The target is a bacterial Uma2 family endonuclease.

Target sequence: MFLAIERHVEANKLGEVFFAPVDVVLDEKNVVQPDLVFVSAANAGLLERRGIIGPPDLLVEIISASSLRRDRYDKRELYARFAVKEYWLADVANRSLEVLTLKPAAYQLLSCATNAGRIRSEVLPGFELDLASLD

Starting nanobody, numbered sequentially along the chain: QVQLVESGGGLVQAGGSLRLSCAASGYSLSNYRVGWFRQAPGKEREGVAAMAVGGGRTLYADSVKGRFTISRDKGKNTVYLQMDSLKPEDTATYYCAASGPYNTDELYGQWGQGTQVTVSS

A model of the two together, with the target as the first chain:
């Protein structure tokens, strides 16, 4: 999955992709280390030597049983406050991927797949991923 | 004590424009996500526009994108909704809202009383 995102971003010159470990500083009190970060070319001003300073276009989190509430509720609320455009939740144990897109009221489910199926993204135009291809 | 007060509503012909204001007291709006919502009689309240903490990124409902603009005046602690090319379906009570305290289940915890916008055909 992460390599597919990176290849798509590079081929289409959409911006930059960063894998963990990477610091995202949303403000002085809110620093997160997501599993993948995408910063669009238009948003490149966030890129600094010490990390990404401000809300990226895309954050991806790989969730586990031990992180479930944090990732589904606490981080979802946090990212909505700072207007991270898309938030992806990858659950390897359940073979699922949820793509959340931010609307004025809250995140909404844009695309999802379990075991198989295709997902899509608004911040990665033309990107499609078939979960069956990751087996 | 945090208070949000909307103003600028009224009656306007289709195709016209209005500018709504949301003035805040008790805190700086730059520390909170701010949104505009609307509710027509018999319908659920919907999010119309939002501005992120810090005021940099904005979001719009598809039904208003390209016609409405959210903006901020830091000096007056005020957020605006510029509504252009108004349509009769934009008729609703418009509410300003700000994010609540961190660690709540609701993204928006503070609400204004609302201002009526009526668009005649």
């Amino acid at each position: 999955m992460f390599l597919a995102i990176e290849r798509h971003v590079e081929a289409n010159k959409l911006g930059e992709v960063f894998f963990a470990p990477v610091d995202v500083v949303l403000d002085e009190k809110n620093v997160v280390q997501p599993d993948l970060v995408f910063v669009s070319a238009a948003n490149a001003g966030l890129l600094e030597r010490r990390g990404i300073i401000g809300p990226p276009d895309l954050l991806v989190e790989i969730i586990s049983a031990s992180s479930l509430r944090r990732d589904r509720y606490d981080k979802r609320e946090l990212y909505a406050r700072f207007a991270v455009k898309e938030y992806w939740l990858a659950d390897v144990a359940n073979r699922s991927l949820e793509v959340l897109t931010l609307k004025p009221a809250a995140y909404q489910l844009l695309s999802c797949a379990t075991n198989a199926g295709r997902i899509r993204s608004e911040v990665l135009p033309g990107f499609e991923l078939d979960l069956a291809s990751l087996d | 004590q945090v208070q949000l007060v909307e103003s600028g509503g009224g009656l306007v012909q289709a195709g016209g424009s209005l500018r709504l204001s949301c003035a805040a007291s008790g805190y700086s709006l730059s520390n909170y996500r701010v949104g505009w919502f609307r509710q027509a009689p018999g319908k659920e309240r919907e999010g119309v526009a939002a501005m992120a903490v810090g005021g940099g990124r904005t979001l719009y409902a598809d039904s208003v994108k390209g016609r409405f603009t959210i903006s901020r005046d830091k000096g007056k602690n005020t957020v605006y909704l510029q509504m252009d090319s108004l349509k009769p379906e934009d008729t609703a009570t418009y509410y300003c809202a700000a994010s609540g305290p961190y660690n709540t289940d609701e993204l928006y915890g503070q609400w204004g009383q609302g201002t009526q916008v009526t668009v005649s055909s």

All structures and binding effects described here are computed predictions, not measurements.

Here's my read on G100S+Y102F+L107F: probably a large loss in affinity. All three positions lie in the binder's CDR3, which in the starting design lies against a target helix. Gly100 makes a backbone hydrogen bond to the target's Arg81, Tyr102 packs on the target's Leu78 and Arg81, and Leu107 rests on the target's Ala80. The variant cannot be placed with confidence, so there are no new contacts to inspect. Serine may restrict the loop, or a ring at 107 may crowd the helix, but we cannot separate the changes. The starting design remains the incumbent.

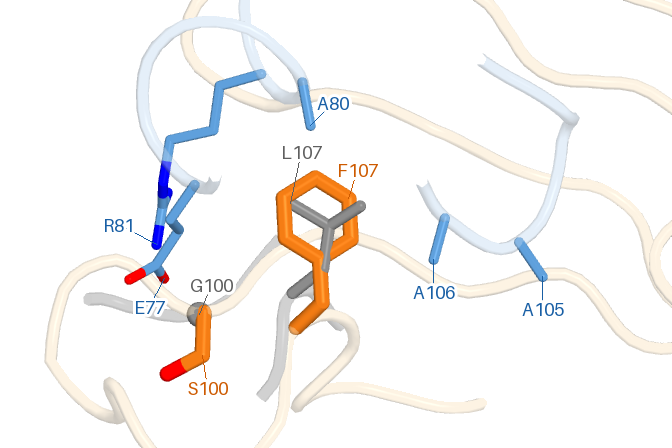
L107F and G100S near the target's Glu77, Ala80, Arg81 and Ala105, with old side chains in gray, new ones in orange and target residues in blue. Throughout, dashed lines are the polar contacts of just the one model drawn; the text goes by what most predictions agree on, which may be fewer bonds.

For A52R+R57G+S99Y, the predicted outcome is a large loss of affinity. In the incumbent, Ala52 of CDR2 sits against the target's Phe82 and Ala83, and Ser99 of CDR3 hydrogen-bonds to the target's Arg81. The binder's Arg57, in CDR2, forms a salt bridge with the target's Asp57 and hydrogen-bonds to the target backbone at Pro55, Pro56 and Ala83. The variant removes that arginine side chain and puts bulky residues where small ones sat. Any of these could explain why no reliable pose emerges, and none is kept.

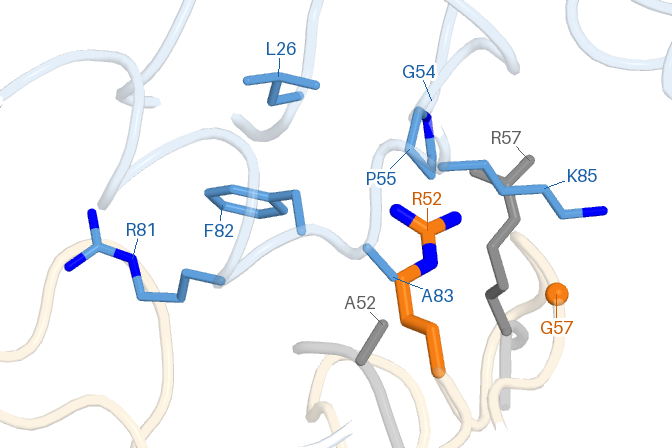
R57G and A52R beside the target's Pro55, Arg81, Phe82, Ala83 and Lys85.

Against the target, the G100D form is predicted to perform worse than the incumbent. Aspartate might seem a natural partner for the target's Arg81, yet Asp100 makes no lasting contact, and the backbone hydrogen bond that Gly100 supplied is gone. Its CDR3 neighbors let go too: Pro101 loses its backbone bond to Arg81, and Tyr102 leaves the target's Leu78 and Arg81. Glycine can adopt backbone angles that other residues find costly, so the loop may need it to hold this shape. Gly100 stays.

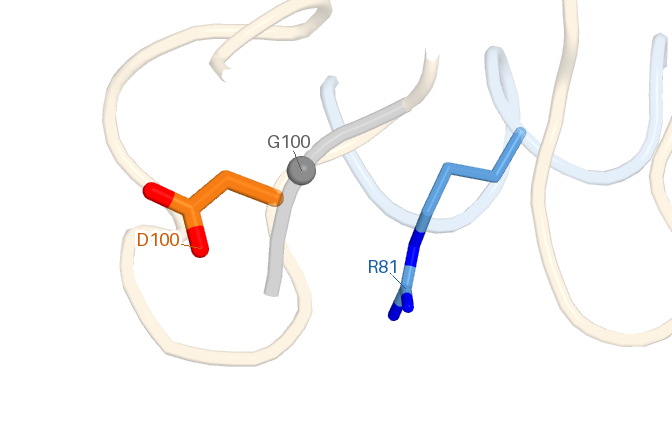
G100D with the target's Arg81.

Given V53F, the variant is expected to fall far short of the incumbent in binding the target. Val53, in CDR2, packs on the target's Arg81 and Phe82 and shares a backbone-to-backbone hydrogen bond with Arg81. With phenylalanine there, the complex has no trustworthy pose. Both side chains are hydrophobic, so size is the likelier problem: a residue whose backbone is this close to the helix may have little room for a ring. We keep the incumbent.

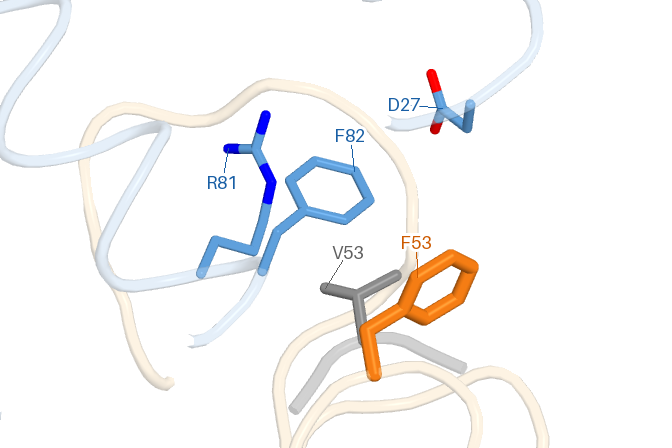
V53F near the target's Asp27, Arg81 and Phe82.

We try R57D; binding to the target drops sharply, per model. The binder's Arg57 offers a positive charge to the target's Asp57 and hydrogen-bond donors to the nearby backbone carbonyls. It also packs on the target's Ala83 and Lys85, despite sharing the lysine's charge. Aspartate is short and negative and cannot donate those bonds, and the variant finds no dependable pose. The inference is that satisfying Asp57 and the carbonyls matters more than avoiding Lys85. Arginine is retained.

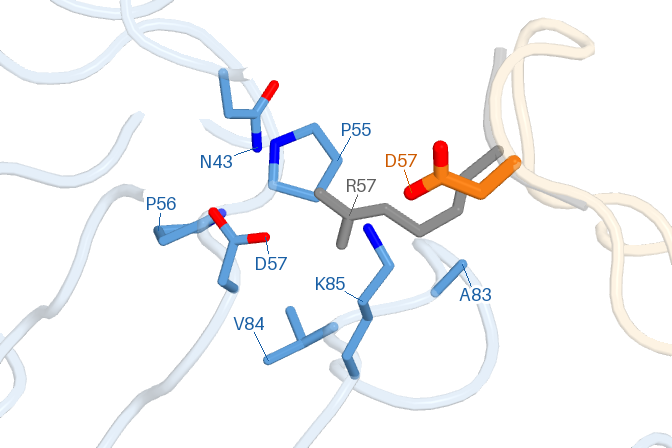
R57D among the target's Pro55, Pro56, Asp57, Ala83 and Lys85.

My read on R33I: probably a gain in affinity. Arg33, in CDR1, hydrogen-bonds to the target backbone at Ala80, Lys103 and Pro104 and packs on Ala80 and Arg81. Ile33 retains only the packing on Arg81, so the contacts alone do not explain the gain. Perhaps burying a positive charge near the target's Arg81 costs more than the hydrogen bonds repay, whereas isoleucine can lie against that arginine's hydrocarbon stem without such a penalty. Notice that a design with fewer hydrogen bonds can still come out ahead. R33I is carried forward into the new incumbent.

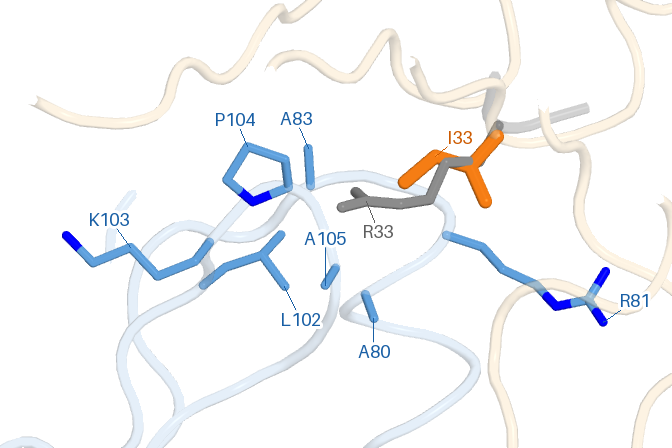
R33I near the target's Ala80, Arg81, Lys103 and Pro104.

For Y108N, the prediction is a large loss of affinity. Tyr108, in CDR3, does two jobs on a target loop: it hydrogen-bonds to the backbone of Pro104 and packs on Ala105. Asparagine can also form hydrogen bonds, but it has neither the reach nor the broad ring, which may be why this design cannot be docked convincingly. The incumbent stands.

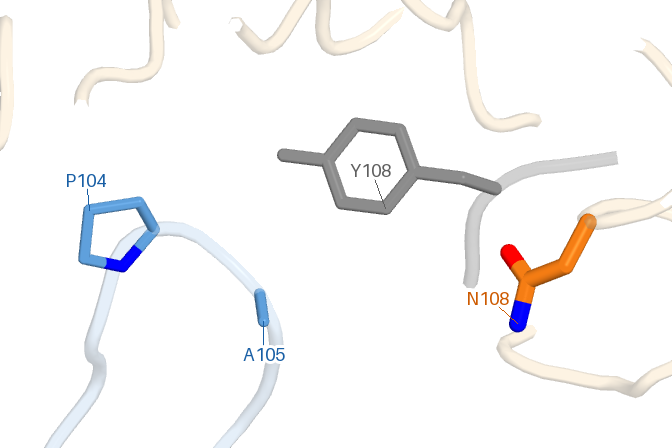
Y108N, laid onto the earlier design's pose, with the target's Pro104 and Ala105.

Against the target, the Y108V form is predicted to perform far worse than the incumbent. Valine offers a hydrophobic surface, but it is much shorter than tyrosine and its side chain cannot hydrogen-bond to the target's Pro104. Again the binder's position is left uncertain. Hydrophobic character alone seems insufficient here, and the change is dropped.

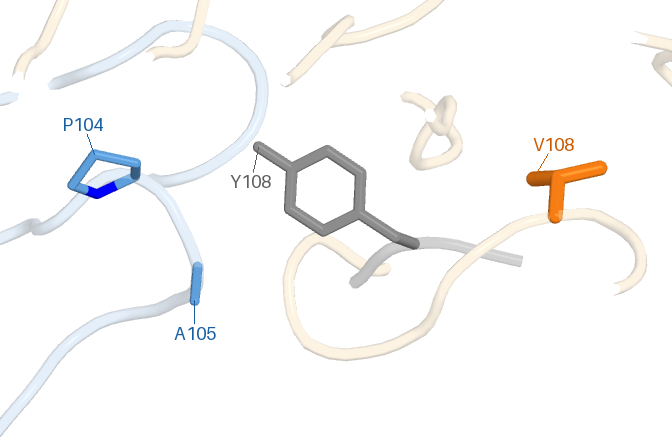
Y108V, laid onto the earlier design's pose, beside the target's Pro104 and Ala105.

Given Y108E, the variant is expected to bind much more weakly than the incumbent. Glutamate has more reach than valine, but its carboxylate cannot donate a hydrogen bond to a carbonyl and is a poor cover for the target's Ala105. No reliable pose results. Taken together, the substitutions at 108 suggest that the site needs a large ring, a well-placed donor or both. Tyr108 stays.

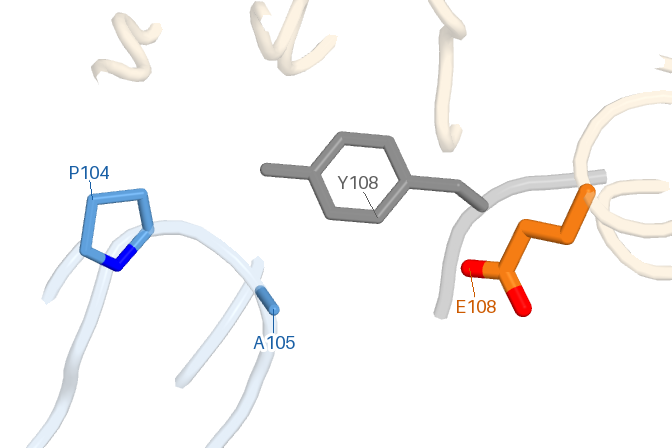
Y108E, laid onto the earlier design's pose, near the target's Pro104 and Ala105.

We try V53P; binding to the target rises, per model. Pro53 continues to pack on the target's Phe82 but gives up valine's backbone hydrogen bond and packing with Arg81. The rest of the interface adjusts. The binder's Ile33 eases off Arg81, and Ala52 leaves the target's Phe82 and Ala83. In CDR3, meanwhile, Ser99 gains a backbone hydrogen bond to Arg81, Leu107 now packs on Arg81, and Tyr108 packs on the target's Pro104. Proline is compact, unlike the phenylalanine tried here, and it may stiffen CDR2 in a shape that seats CDR3 better. The incumbent now carries R33I+V53P.

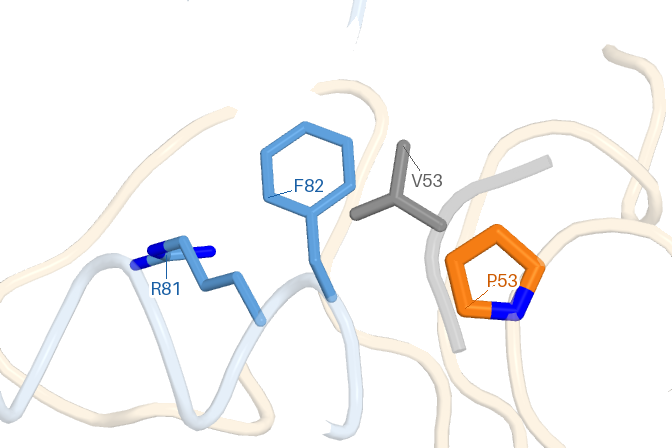
V53P against the target's Arg81 and Phe82.

My read on S30D: probably no real difference in affinity. Neither serine nor aspartate at this CDR1 position touches the target consistently, so the new charge has no evident partner. The binder's Tyr108 loses its packing on the target's Pro104 with no clear cost, which suggests that this particular contact is marginal. The incumbent keeps Ser30.

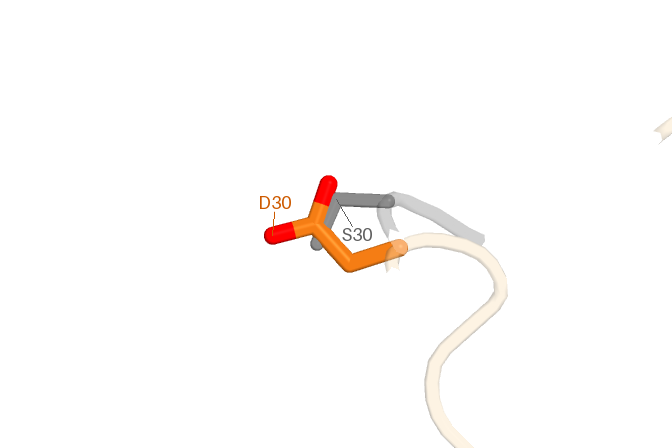
S30D, with no target residue close enough to be drawn.

For R57L+N103S+L107M, the predicted outcome is a loss of affinity. In CDR2, Leu57 packs on the target's Ala83 and Lys85 but cannot reproduce arginine's salt bridge to the target's Asp57 or its hydrogen bond to the Ala83 backbone. In CDR3, Asn103 only grazed the target's Arg81, and Ser103 makes no stable contact. Met107 keeps leucine's packing on the target's Ala80 and Arg81, reaches Leu102 and adds a backbone hydrogen bond to Glu77.

Elsewhere in the binder, Ile33 regains Arg81, but Ser99 loses its backbone bond to that residue and Tyr108 stops packing on the target's Pro104 and Ala105. Losing Arg57 is a plausible cause, consistent with R57D, although this design does not isolate it. None of the changes is carried forward.

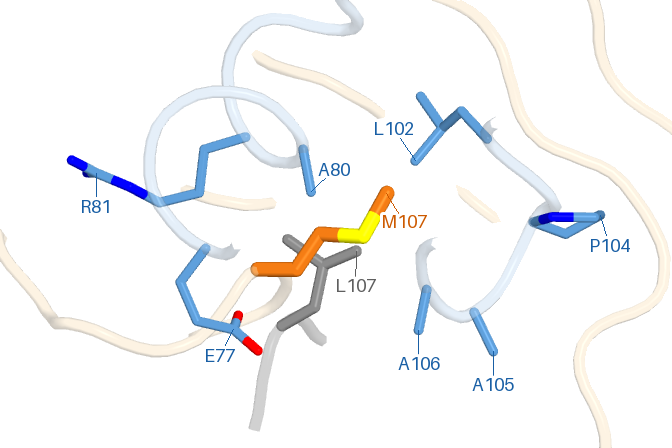
L107M among the target's Glu77, Ala80, Arg81, Leu102 and Ala105.

Against the target, the L107Y form is predicted to do far worse than the incumbent. Leu107 fits against the target's Ala80 and Arg81, whereas the tyrosine variant has no well-defined pose. A rigid ring may be too large for the space beside the helix. That reading also fits the earlier design containing Phe107, and the way flexible methionine preserved the local packing. Leucine stays.

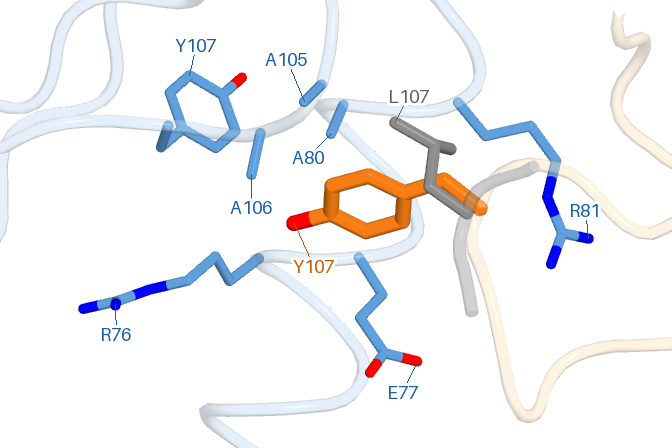
L107Y near the target's Glu77, Ala80, Arg81 and Ala105.

Given N31D+I33L+G56A, the variant is expected to surpass the incumbent in binding the target. In CDR1, position 31 has no lasting contact as either asparagine or aspartate. Ile33 had only been brushing the target's Ala80, Arg81 and Ala83, while Leu33, which branches farther from the backbone, packs on Arg81. In CDR2, Gly56 had no regular contact, and the methyl group of Ala56 now meets the target's Pro55. The binder's Ser99 also gains packing on Arg81, while Tyr108 loses its packing on the target's Pro104. A closer nonpolar fit at 33 and 56 is a reasonable explanation, but the credit belongs to the set. All three changes enter the incumbent.

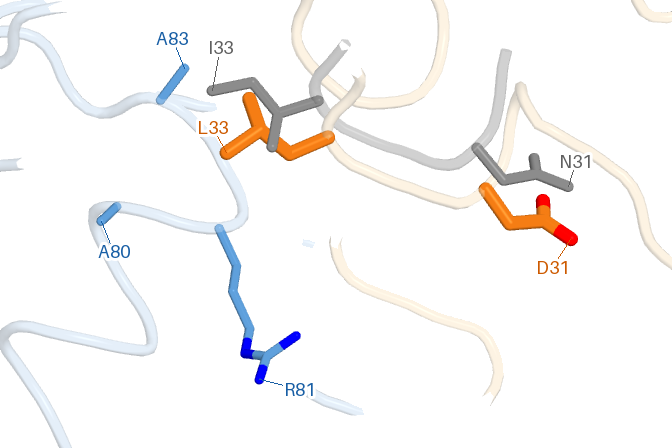
I33L and N31D, with the target's Ala80, Arg81 and Ala83.

We try L33F+L59T+E106L; binding to the target drops steeply, per model. In the incumbent, Leu33 packs on the target's Arg81, Leu59 of CDR2 covers the target's Leu102 and Pro104, and Glu106 of CDR3 only skims the target's Glu77. The variant cannot be positioned reliably. Phenylalanine may be too broad at 33, and threonine may be too short and polar for the patch that Leu59 covers, but no single change can be blamed. The incumbent is unchanged.

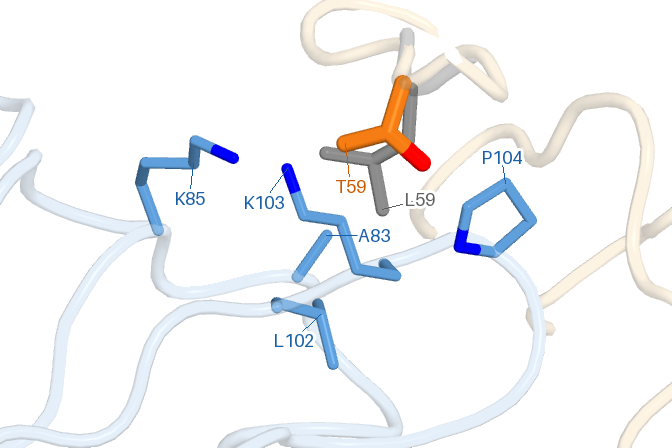
L59T, laid onto the earlier design's pose, near the target's Leu102, Lys103 and Pro104.

My read on L107D: probably a large loss in affinity. Leucine's packing on the target's Ala80 and Arg81 disappears, and Asp107 forms no persistent contact in its place. The binder's Ser99 also loses its packing on Arg81, and Tyr108 comes off the target's Ala105. As at position 100, an acid placed near Arg81 does not produce a salt bridge. This site seems to call for a nonpolar side chain of moderate size, and Leu107 is retained.

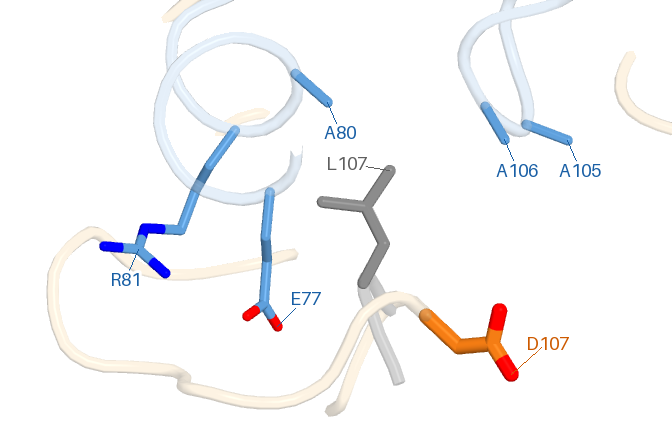
L107D beside the target's Glu77, Ala80, Arg81 and Ala105.

The best design overall is the incumbent carrying N31D+R33L+V53P+G56A. It is predicted to bind far better than the starting nanobody, and its interface is modelled with confidence.

Final sequence: QVQLVESGGGLVQAGGSLRLSCAASGYSLSDYLVGWFRQAPGKEREGVAAMAPGGARTLYADSVKGRFTISRDKGKNTVYLQMDSLKPEDTATYYCAASGPYNTDELYGQWGQGTQVTVSS

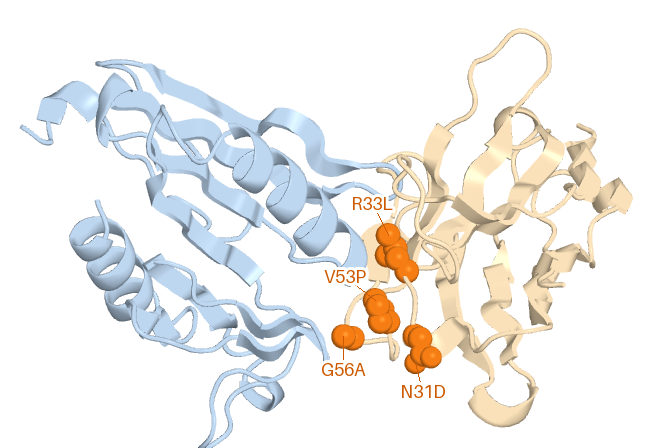
The whole final complex, with the target in pale blue, the binder in pale orange and the side chains that differ from the start as orange spheres.

What does this target want from a binder? Along the target helix bearing Ala80, Arg81 and Phe82, the predictions favor close packing by side chains of modest size. The binder's Leu33, Ser99 and Leu107 gather around Arg81, and Pro53 sits against Phe82. At the target's Pro55, Pro56, Asp57 and Ala83, they favor a long, positive hydrogen-bond donor, the binder's Arg57, with Ala56 packing on Pro55 beside it. On the target's stretch from Leu102 to Ala105, they favor Tyr108, which both packs and hydrogen-bonds to the backbone. The binder's Leu59, Ala50 and framework Phe37 add nonpolar cover there, though none of these was changed on its own.

The predictions argue against aromatic rings at binder positions 53 and 107, against acids at 57, 100, 107 and 108, and against shortening Tyr108. At 33 they prefer an aliphatic side chain to arginine, even at the price of hydrogen bonds. Above all, they favor meeting the target's Arg81 with well-fitted packing over trying to pair its charge.